# Fitting a minibinder to a Rieske domain

A histidine on a surface loop, close to a tryptophan and a leucine, sat at the centre of this site. The target was a Rieske 2Fe-2S domain-containing protein from Actinomycetota, and its partner was a helical, 92-residue minibinder.

Target sequence: MLELSFDSLVPGRPLKVNLDGNDVCVARVGDEVFAVGDLCSHADVSLSEGEVEDHFVECWLHGSKFDLRTGEPESFPATTAIPVYKTSRDGDTVTISLPENRK

Starting binder: SWYTMFAMMSKKDLRHKAKVFIKASKRKMKMEGADRRSLSELRNEAKRVLKNLDGMEKEEIVEKLAELFTLQDPEEARAKEIQAQNAAARAQ

All structures and binding effects here were model predictions, so experiments might show something different. Every substitution was made in the binder, and each design was compared with its parent sequence, the best one up to that point.

## Design 1: Arg27 and Gln72

This design changed arginine 27 to histidine and glutamine 72 to tryptophan. Arg27, on helix 2, lay against target Trp60 and held target Glu49 through a salt bridge and a backbone hydrogen bond. Gln72, on helix 4, grazed target Leu61 and His62.

Applied to the starting sequence, the pair was predicted to disfavor binding strongly. No reliable binding arrangement emerged, perhaps because of the lost charge or the added bulk.

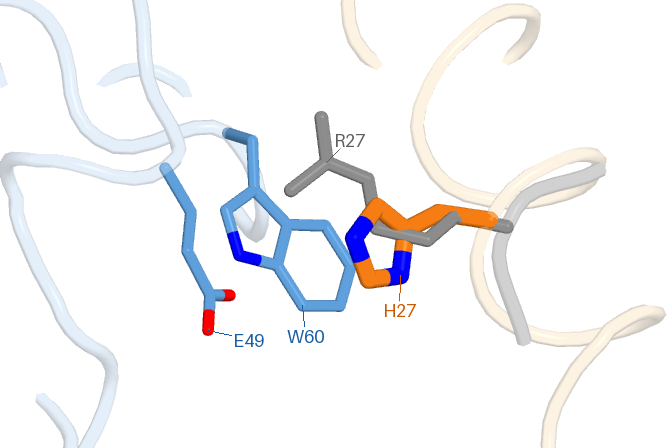
Arginine 27 to histidine, with the old side chain gray, the new one orange, and target Glu49 and Trp60 blue. Only one of the repeated predictions is pictured each time, with dashes for its possible hydrogen bonds; the text follows the consensus of the predictions, so the two can differ.

## Design 2: Lys17 and Glu76

Lysine 17 to isoleucine came with glutamate 76 to aspartate. From helix 2, Lys17 hydrogen-bonded to the target backbone at His62, Gly63 and Phe76, while Glu76 on helix 4 had no lasting contact.

The substitutions severely compromised predicted affinity, and the binder could not be placed with confidence. Isoleucine's inability to donate side-chain hydrogen bonds was the likelier cause, though it was not tested alone.

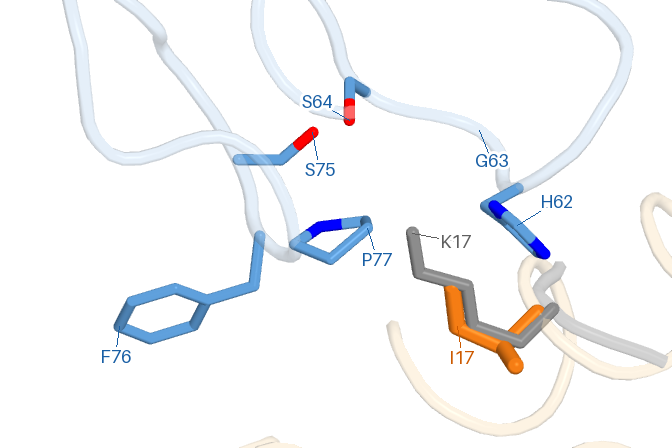
Lysine 17 to isoleucine, with target His62, Gly63 and Phe76.

## Design 3: Trp2 and Met5

Helix 1 received tryptophan 2 to tyrosine and methionine 5 to glutamine. Trp2 had rested against target His62 and Pro77, and Met5 against target Phe76 and Pro77.

Swapped into the parent sequence, these changes boosted modelled binding, and both were carried forward. The new residues kept the old contacts. Tyr2 also reached target His42 and hydrogen-bonded to target His62, while Gln5 bonded to the backbone of target Pro77. Adding polar bonds without sacrificing packing probably helped, though neither substitution could be credited separately.

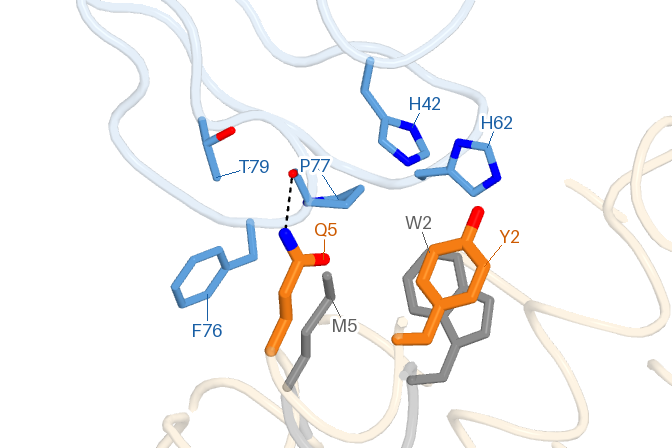
Tryptophan 2 to tyrosine and methionine 5 to glutamine, with target His42, His62, Phe76 and Pro77.

## Design 4: Arg27 and Lys28

Next came arginine 27 to lysine and lysine 28 to leucine. Both old residues leaned on target Trp60, and Arg27 also bonded to the backbone of target Glu49.

Predicted binding improved, and the pair joined the parent sequence. Lys27 stayed on target Trp60 and formed a salt bridge with target Glu49, while Leu28 covered target Trp60 and Leu61. Binder Glu76 gained contacts with target Leu61 and His62, although binder Tyr2 lost its packing against that histidine. The pair plausibly suited a hydrophobic patch with an acidic edge.

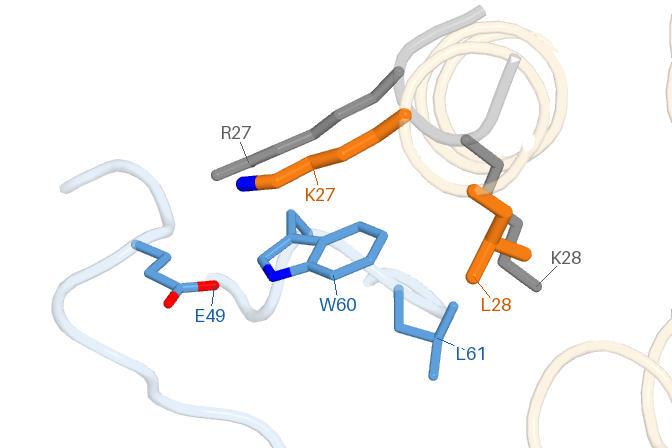
Arginine 27 to lysine and lysine 28 to leucine, with target Glu49, Trp60 and Leu61.

## Design 5: Met31

Methionine 31 to alanine shortened a loop residue that touched target Trp60.

The prediction left binding about unchanged, and the parent sequence kept its methionine. Ala31 made no persistent contact, suggesting that this peripheral packing was dispensable.

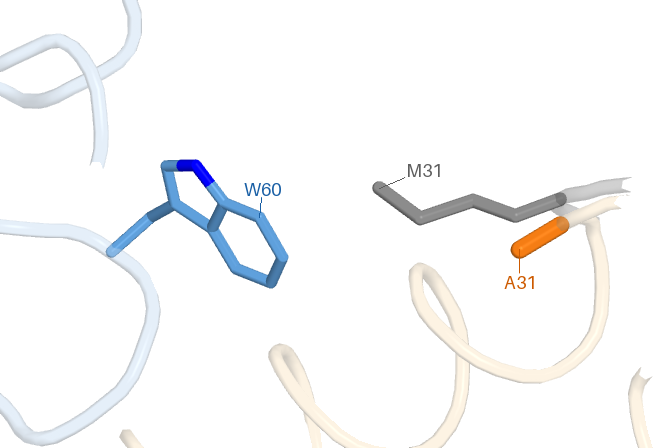
Methionine 31 to alanine, with target Trp60.

## Design 6: Gln5

Glutamine 5 to arginine replaced the residue that lay over target Phe76 and Pro77 and bonded to the proline's backbone.

In the modelled complex, this variant bound far less favorably than the parent sequence. Arg5 retained only target Phe76, binder Met8 lost its contact with that ring, and contacts around target His62 rearranged. Arginine was probably too long to reproduce glutamine's hydrogen bond.

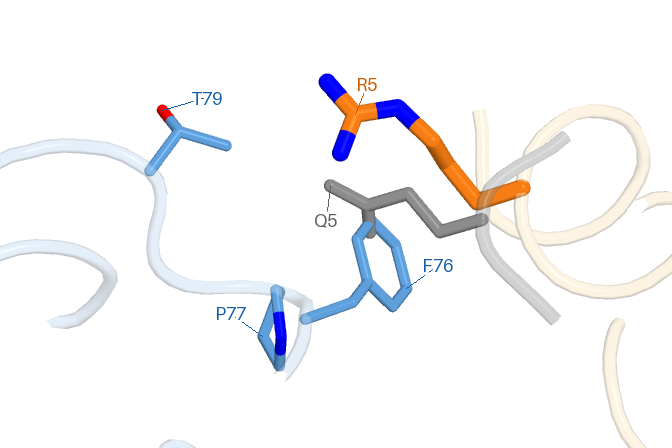
Glutamine 5 to arginine, with target Phe76, Pro77 and Thr79.

## Design 7: Val20 and Lys80

Valine 20 to alanine was paired with lysine 80 to arginine. Val20, on helix 2, sat against target His62 and Gly63, and Lys80, on helix 4, bonded to the backbone of target Ala43.

Together they heavily disfavored computed binding, leaving no trustworthy geometry to inspect. Alanine may have left a central gap, but arginine could also have contributed.

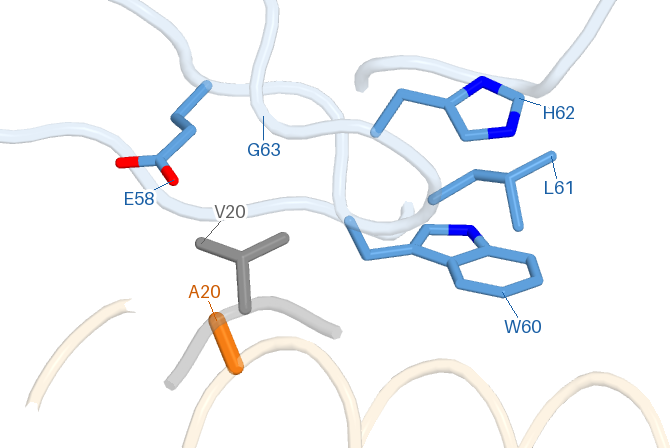
Valine 20 to alanine, with target Trp60, Leu61, His62 and Gly63.

## Design 8: His16 and Lys17

Histidine 16 to leucine and lysine 17 to methionine altered neighbours on helix 2. His16 had touched and hydrogen-bonded to target Glu58, beside Lys17's bonds to the target backbone.

The substitutions sharply reduced expected affinity. Leu16 had no stable partner, and Met17 lay against target Phe76 and Pro77 without lysine's hydrogen bonds. The binder shifted and shed helix 1 contacts, suggesting that the polar pair had helped position it.

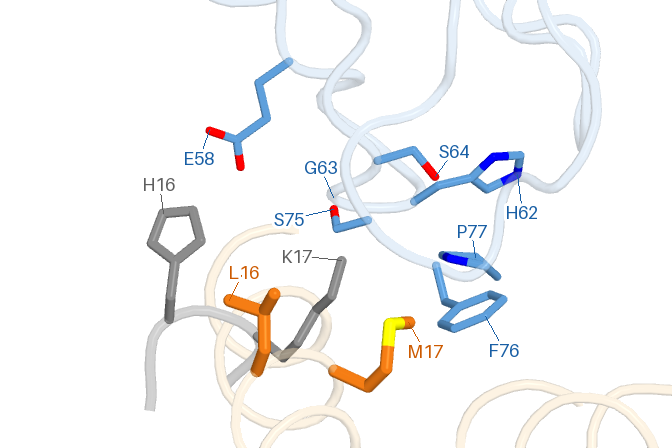
Histidine 16 to leucine and lysine 17 to methionine, with target Glu58, His62, Phe76 and Pro77.

## Design 9: Leu28 and Phe69

This design combined leucine 28 to valine with phenylalanine 69 to valine. Leu28 had covered target Trp60 and Leu61, and Phe69, on helix 4, met target His62.

Introduced into the parent sequence, the changes greatly impaired predicted binding. Val28 reached only target Trp60, and although Val69 still met target His62, binder Glu76 lost its contacts. The shorter side chains may have filled the interface less completely.

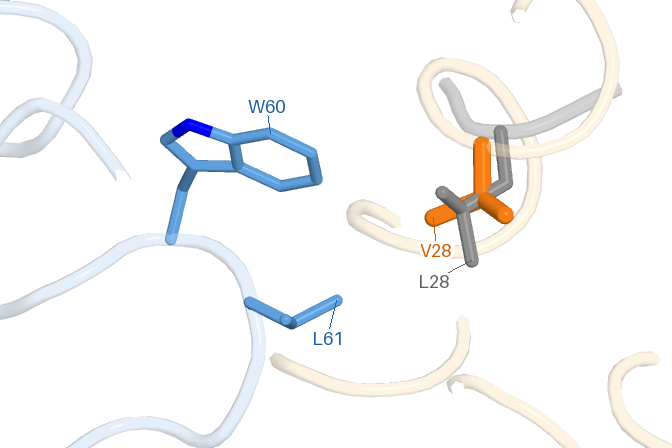
Leucine 28 to valine, with target Trp60 and Leu61.

## Design 10: Val20 and Leu28

Valine 20 to phenylalanine and leucine 28 to arginine enlarged two residues that together covered the target from Trp60 to Gly63.

Modelled binding worsened considerably. Phe20 spread across that stretch and onto target Glu58, and Arg28 added a hydrogen bond to target His62. However, the binder moved, and its Gln5 and Met8 lost hold of target Pro77 and Phe76, respectively. The extra bulk apparently gained local contacts at helix 1's expense.

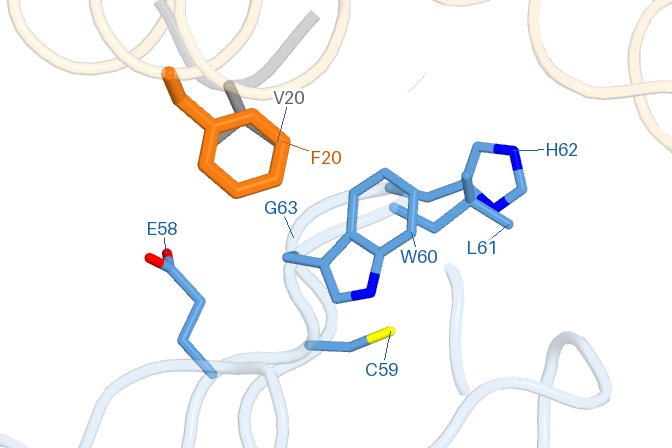
Valine 20 to phenylalanine, with target Glu58 through Gly63.

## Design 11: Met9 and His16

Methionine 9 to leucine accompanied histidine 16 to lysine. Met9, in a loop, only brushed target Phe76, whereas His16 bonded to target Glu58.

The prediction was much weaker binding. Leu9 remained marginal, and Lys16 ended up near target Lys65 instead of pairing with the glutamate. Like-charge repulsion probably compounded the lost hydrogen bond, a reason to check an acid's neighbours before offering it a lysine.

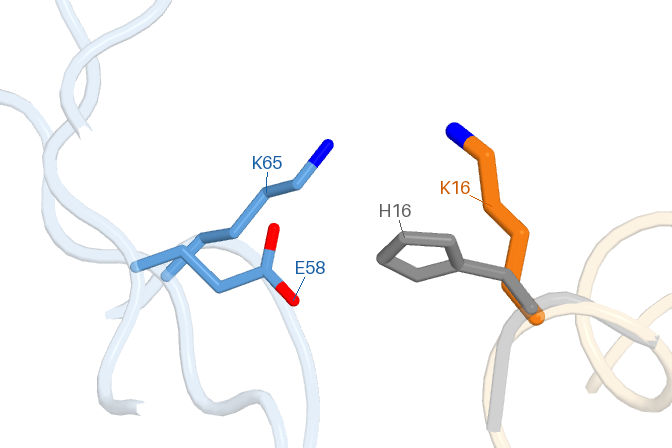
Histidine 16 to lysine, with target Glu58 and Lys65.

## Design 12: His16

Histidine 16 to isoleucine changed the partner of target Glu58 and nothing else.

This variant was computed to bind far less favorably than the parent sequence, and its placement was uncertain. Along with the leucine and lysine variants, it suggested that histidine's fit and hydrogen bond to the glutamate were hard to replace.

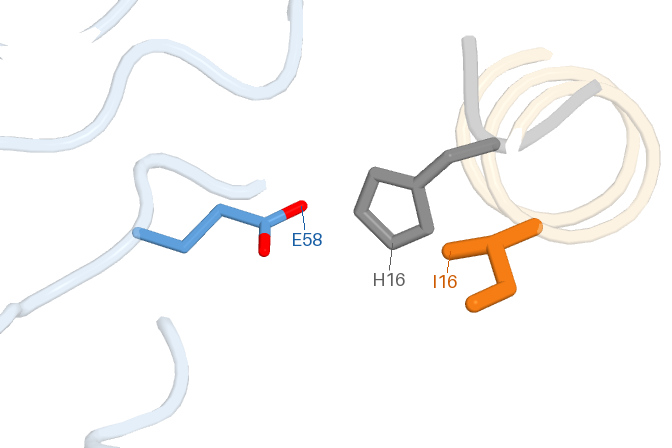
Histidine 16 to isoleucine, with target Glu58.

## Design 13: Lys23 and Met31

Here the substitutions were lysine 23 to glutamate and methionine 31 to isoleucine. Lys23, on helix 2, skimmed target Glu51, and Met31 touched target Trp60.

Applied to the parent sequence, they strongly disfavored predicted binding. Neither new residue held a contact, and binder Gln5 and Met8 lost interactions. Since position 31 had tolerated alanine, repulsion between binder Glu23 and target Glu51 seemed the better explanation, though isoleucine could not be excluded.

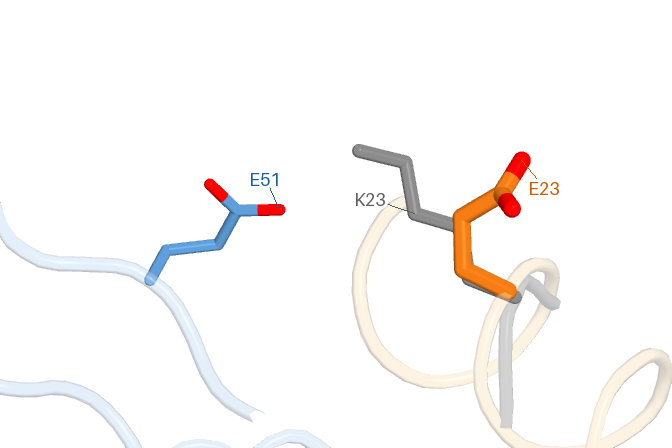
Lysine 23 to glutamate, with target Glu51.

## Design 14: Glu76

Glutamate 76 to leucine replaced a helix 4 residue that lay against target Leu61 and His62 and hydrogen-bonded to the latter.

The substitution boosted predicted affinity and was carried forward. Leu76 made only glancing contact with target Asp44, Val45 and Leu61, while binder Tyr2 regained its packing against target His62. Removing a negative charge near target Asp44 may have helped, but the contacts alone did not clearly explain the gain.

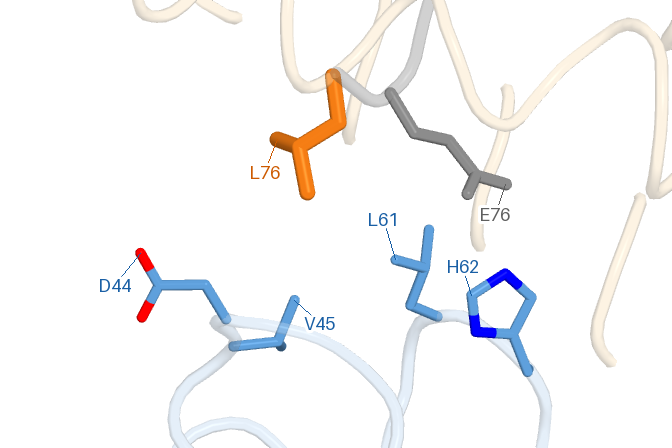
Glutamate 76 to leucine, with target Asp44, Val45, Leu61 and His62.

## Design 15: Asp73

Aspartate 73 to alanine removed another helix 4 acid, which by now hydrogen-bonded to target His62.

Swapped into the parent sequence, it badly impaired modelled binding. Ala73 did not engage the target, and binder Tyr2 again lost its packing against target His62. The aspartate's bond probably helped organize the contacts around that ring.

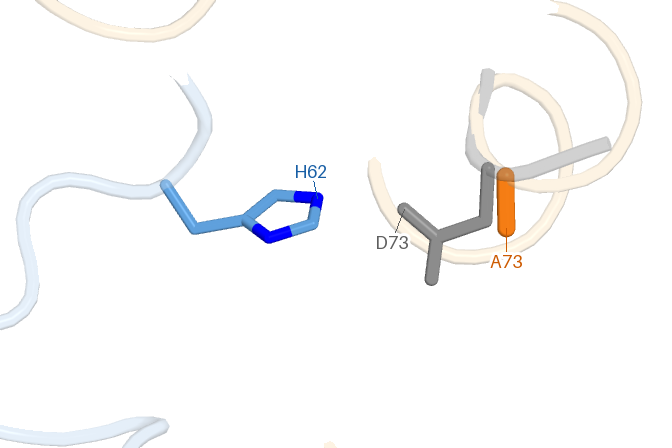
Aspartate 73 to alanine, with target His62.

## Design 16: Phe69 and Lys80

Phenylalanine 69 to tryptophan came with lysine 80 to leucine. Phe69 adjoined target His62, and Lys80 now held target Asp44 by a salt bridge and a backbone hydrogen bond.

Computed binding worsened greatly. Trp69 kept target His62 and added target Pro77, but Leu80 scarcely reached the aspartate, and binder His16 lost its packing against target Glu58. The missing salt bridge may have outweighed any added aromatic contact.

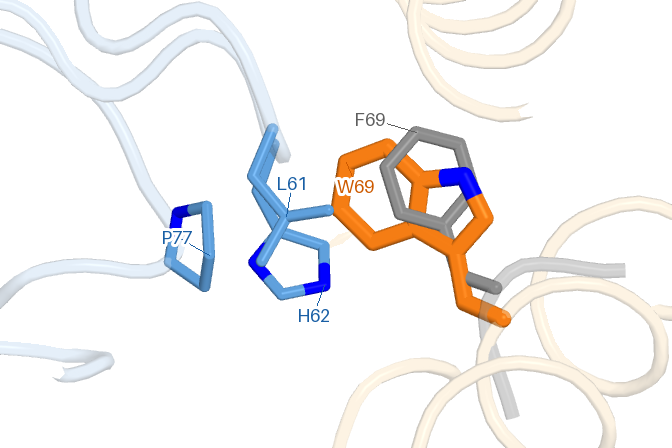
Phenylalanine 69 to tryptophan, with target Leu61, His62 and Pro77.

## Design 17: Tyr2 and Lys17

This design changed tyrosine 2 to asparagine and lysine 17 to valine. Tyr2 had nestled among target His42, His62 and Pro77, bonding to both histidines, while Lys17 held the target backbone.

The pair was expected to weaken binding drastically. Asn2 only grazed the histidines, Val17 hardly reached target His62, and binder Gln5 lost its backbone bond. Both replacements seemed too short to maintain the network.

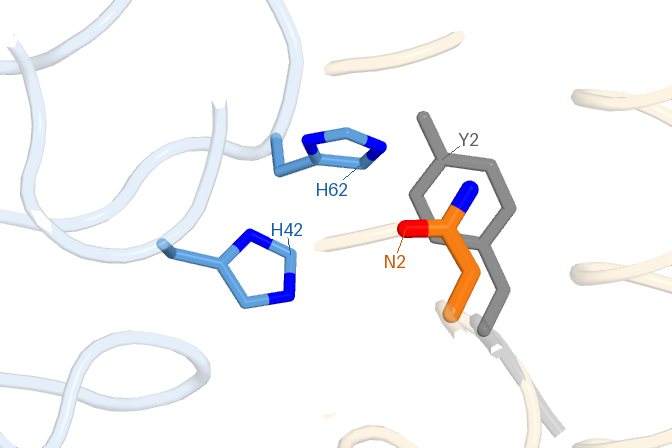
Tyrosine 2 to asparagine, with target His42 and His62 and the old binder overlaid on the new pose.

## Design 18: Gln5 and Phe69

Glutamine 5 to phenylalanine was combined with phenylalanine 69 to alanine. Gln5 had engaged target Phe76 and Pro77, and Phe69 target His62.

In the modelled complex, the variant bound less favorably than the parent sequence. Phe5 extended its packing to target Thr79 but gave up the backbone hydrogen bond. Ala69 almost lost target His62, which binder Phe21 now touched. The new packing may have only partly offset these losses.

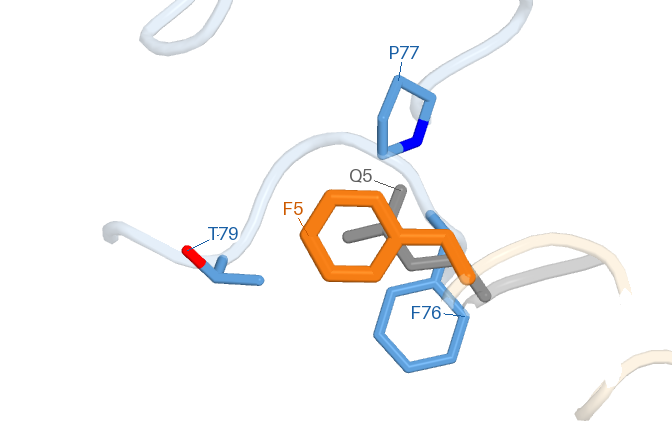
Glutamine 5 to phenylalanine, with target Phe76, Pro77 and Thr79.

## Design 19: Lys17 and Lys80

Lysine 17 to arginine was paired with lysine 80 to glutamine. Lys17 had bonded to the target backbone at His62, Gly63 and Phe76, and Lys80 had paired with target Asp44.

Applied to the parent sequence, the substitutions strongly disfavored predicted binding. Arg17 missed target Gly63, Gln80 kept the backbone bond without the salt bridge, and binder Gln5 lost its hydrogen bond. Lysine's compact tip at 17, its charge at 80, or both probably mattered.

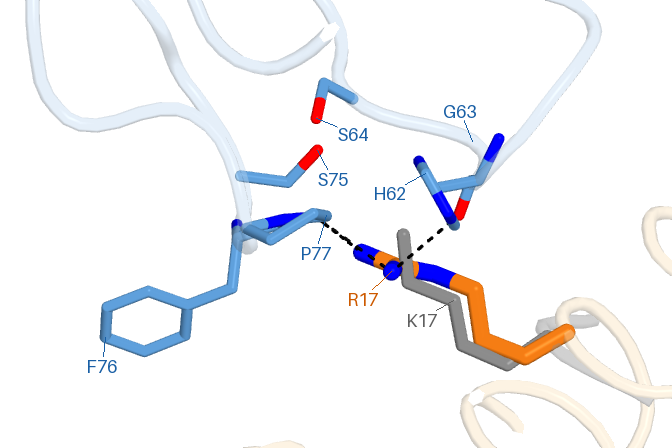
Lysine 17 to arginine, with target His62, Gly63 and Phe76.

## What this target wanted from a binder

Design 14 was the best overall, with a confidently modelled interface and far better predicted binding than the start. It carried tryptophan 2 to tyrosine, methionine 5 to glutamine, arginine 27 to lysine, lysine 28 to leucine and glutamate 76 to leucine.

Final binder: SYYTQFAMMSKKDLRHKAKVFIKASKKLMKMEGADRRSLSELRNEAKRVLKNLDGMEKEEIVEKLAELFTLQDPELARAKEIQAQNAAARAQ

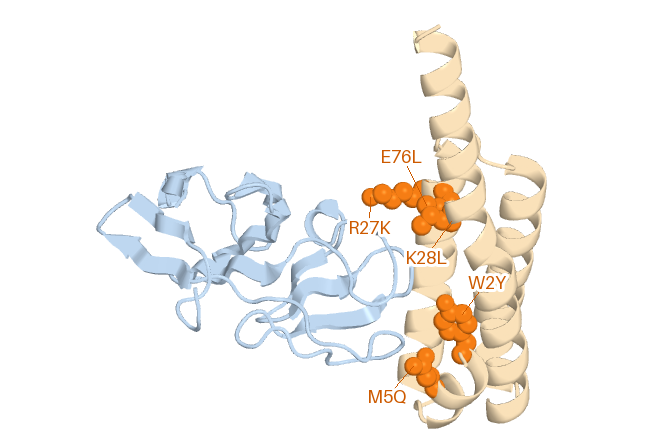
The final complex, with the target pale blue, the binder pale orange, and side chains that differ from the start as orange spheres.

The predictions favored surrounding target His62 with a hydrogen-bonding aromatic at binder position 2, a compact valine at 20, phenylalanine at 69 and aspartate at 73. They also favored closely fitted polar side chains: Gln5 and Lys17 for the target backbone, and His16 for target Glu58. Single substitutions supported Gln5, His16 and Asp73 directly, while the evidence for the others came from pairs.

Toward the edges, the models preferred binder Leu28 against target Trp60, lysines at 27 and 80 opposite target Glu49 and Asp44, and leucine over glutamate at binder position 76. Binder Met31 appeared dispensable. The changes to avoid, by these predictions, were hydrophobic replacements for the polar anchors, arginine at 5 or 17, a much larger or smaller residue at 20, and like charges facing target Glu51 or Lys65.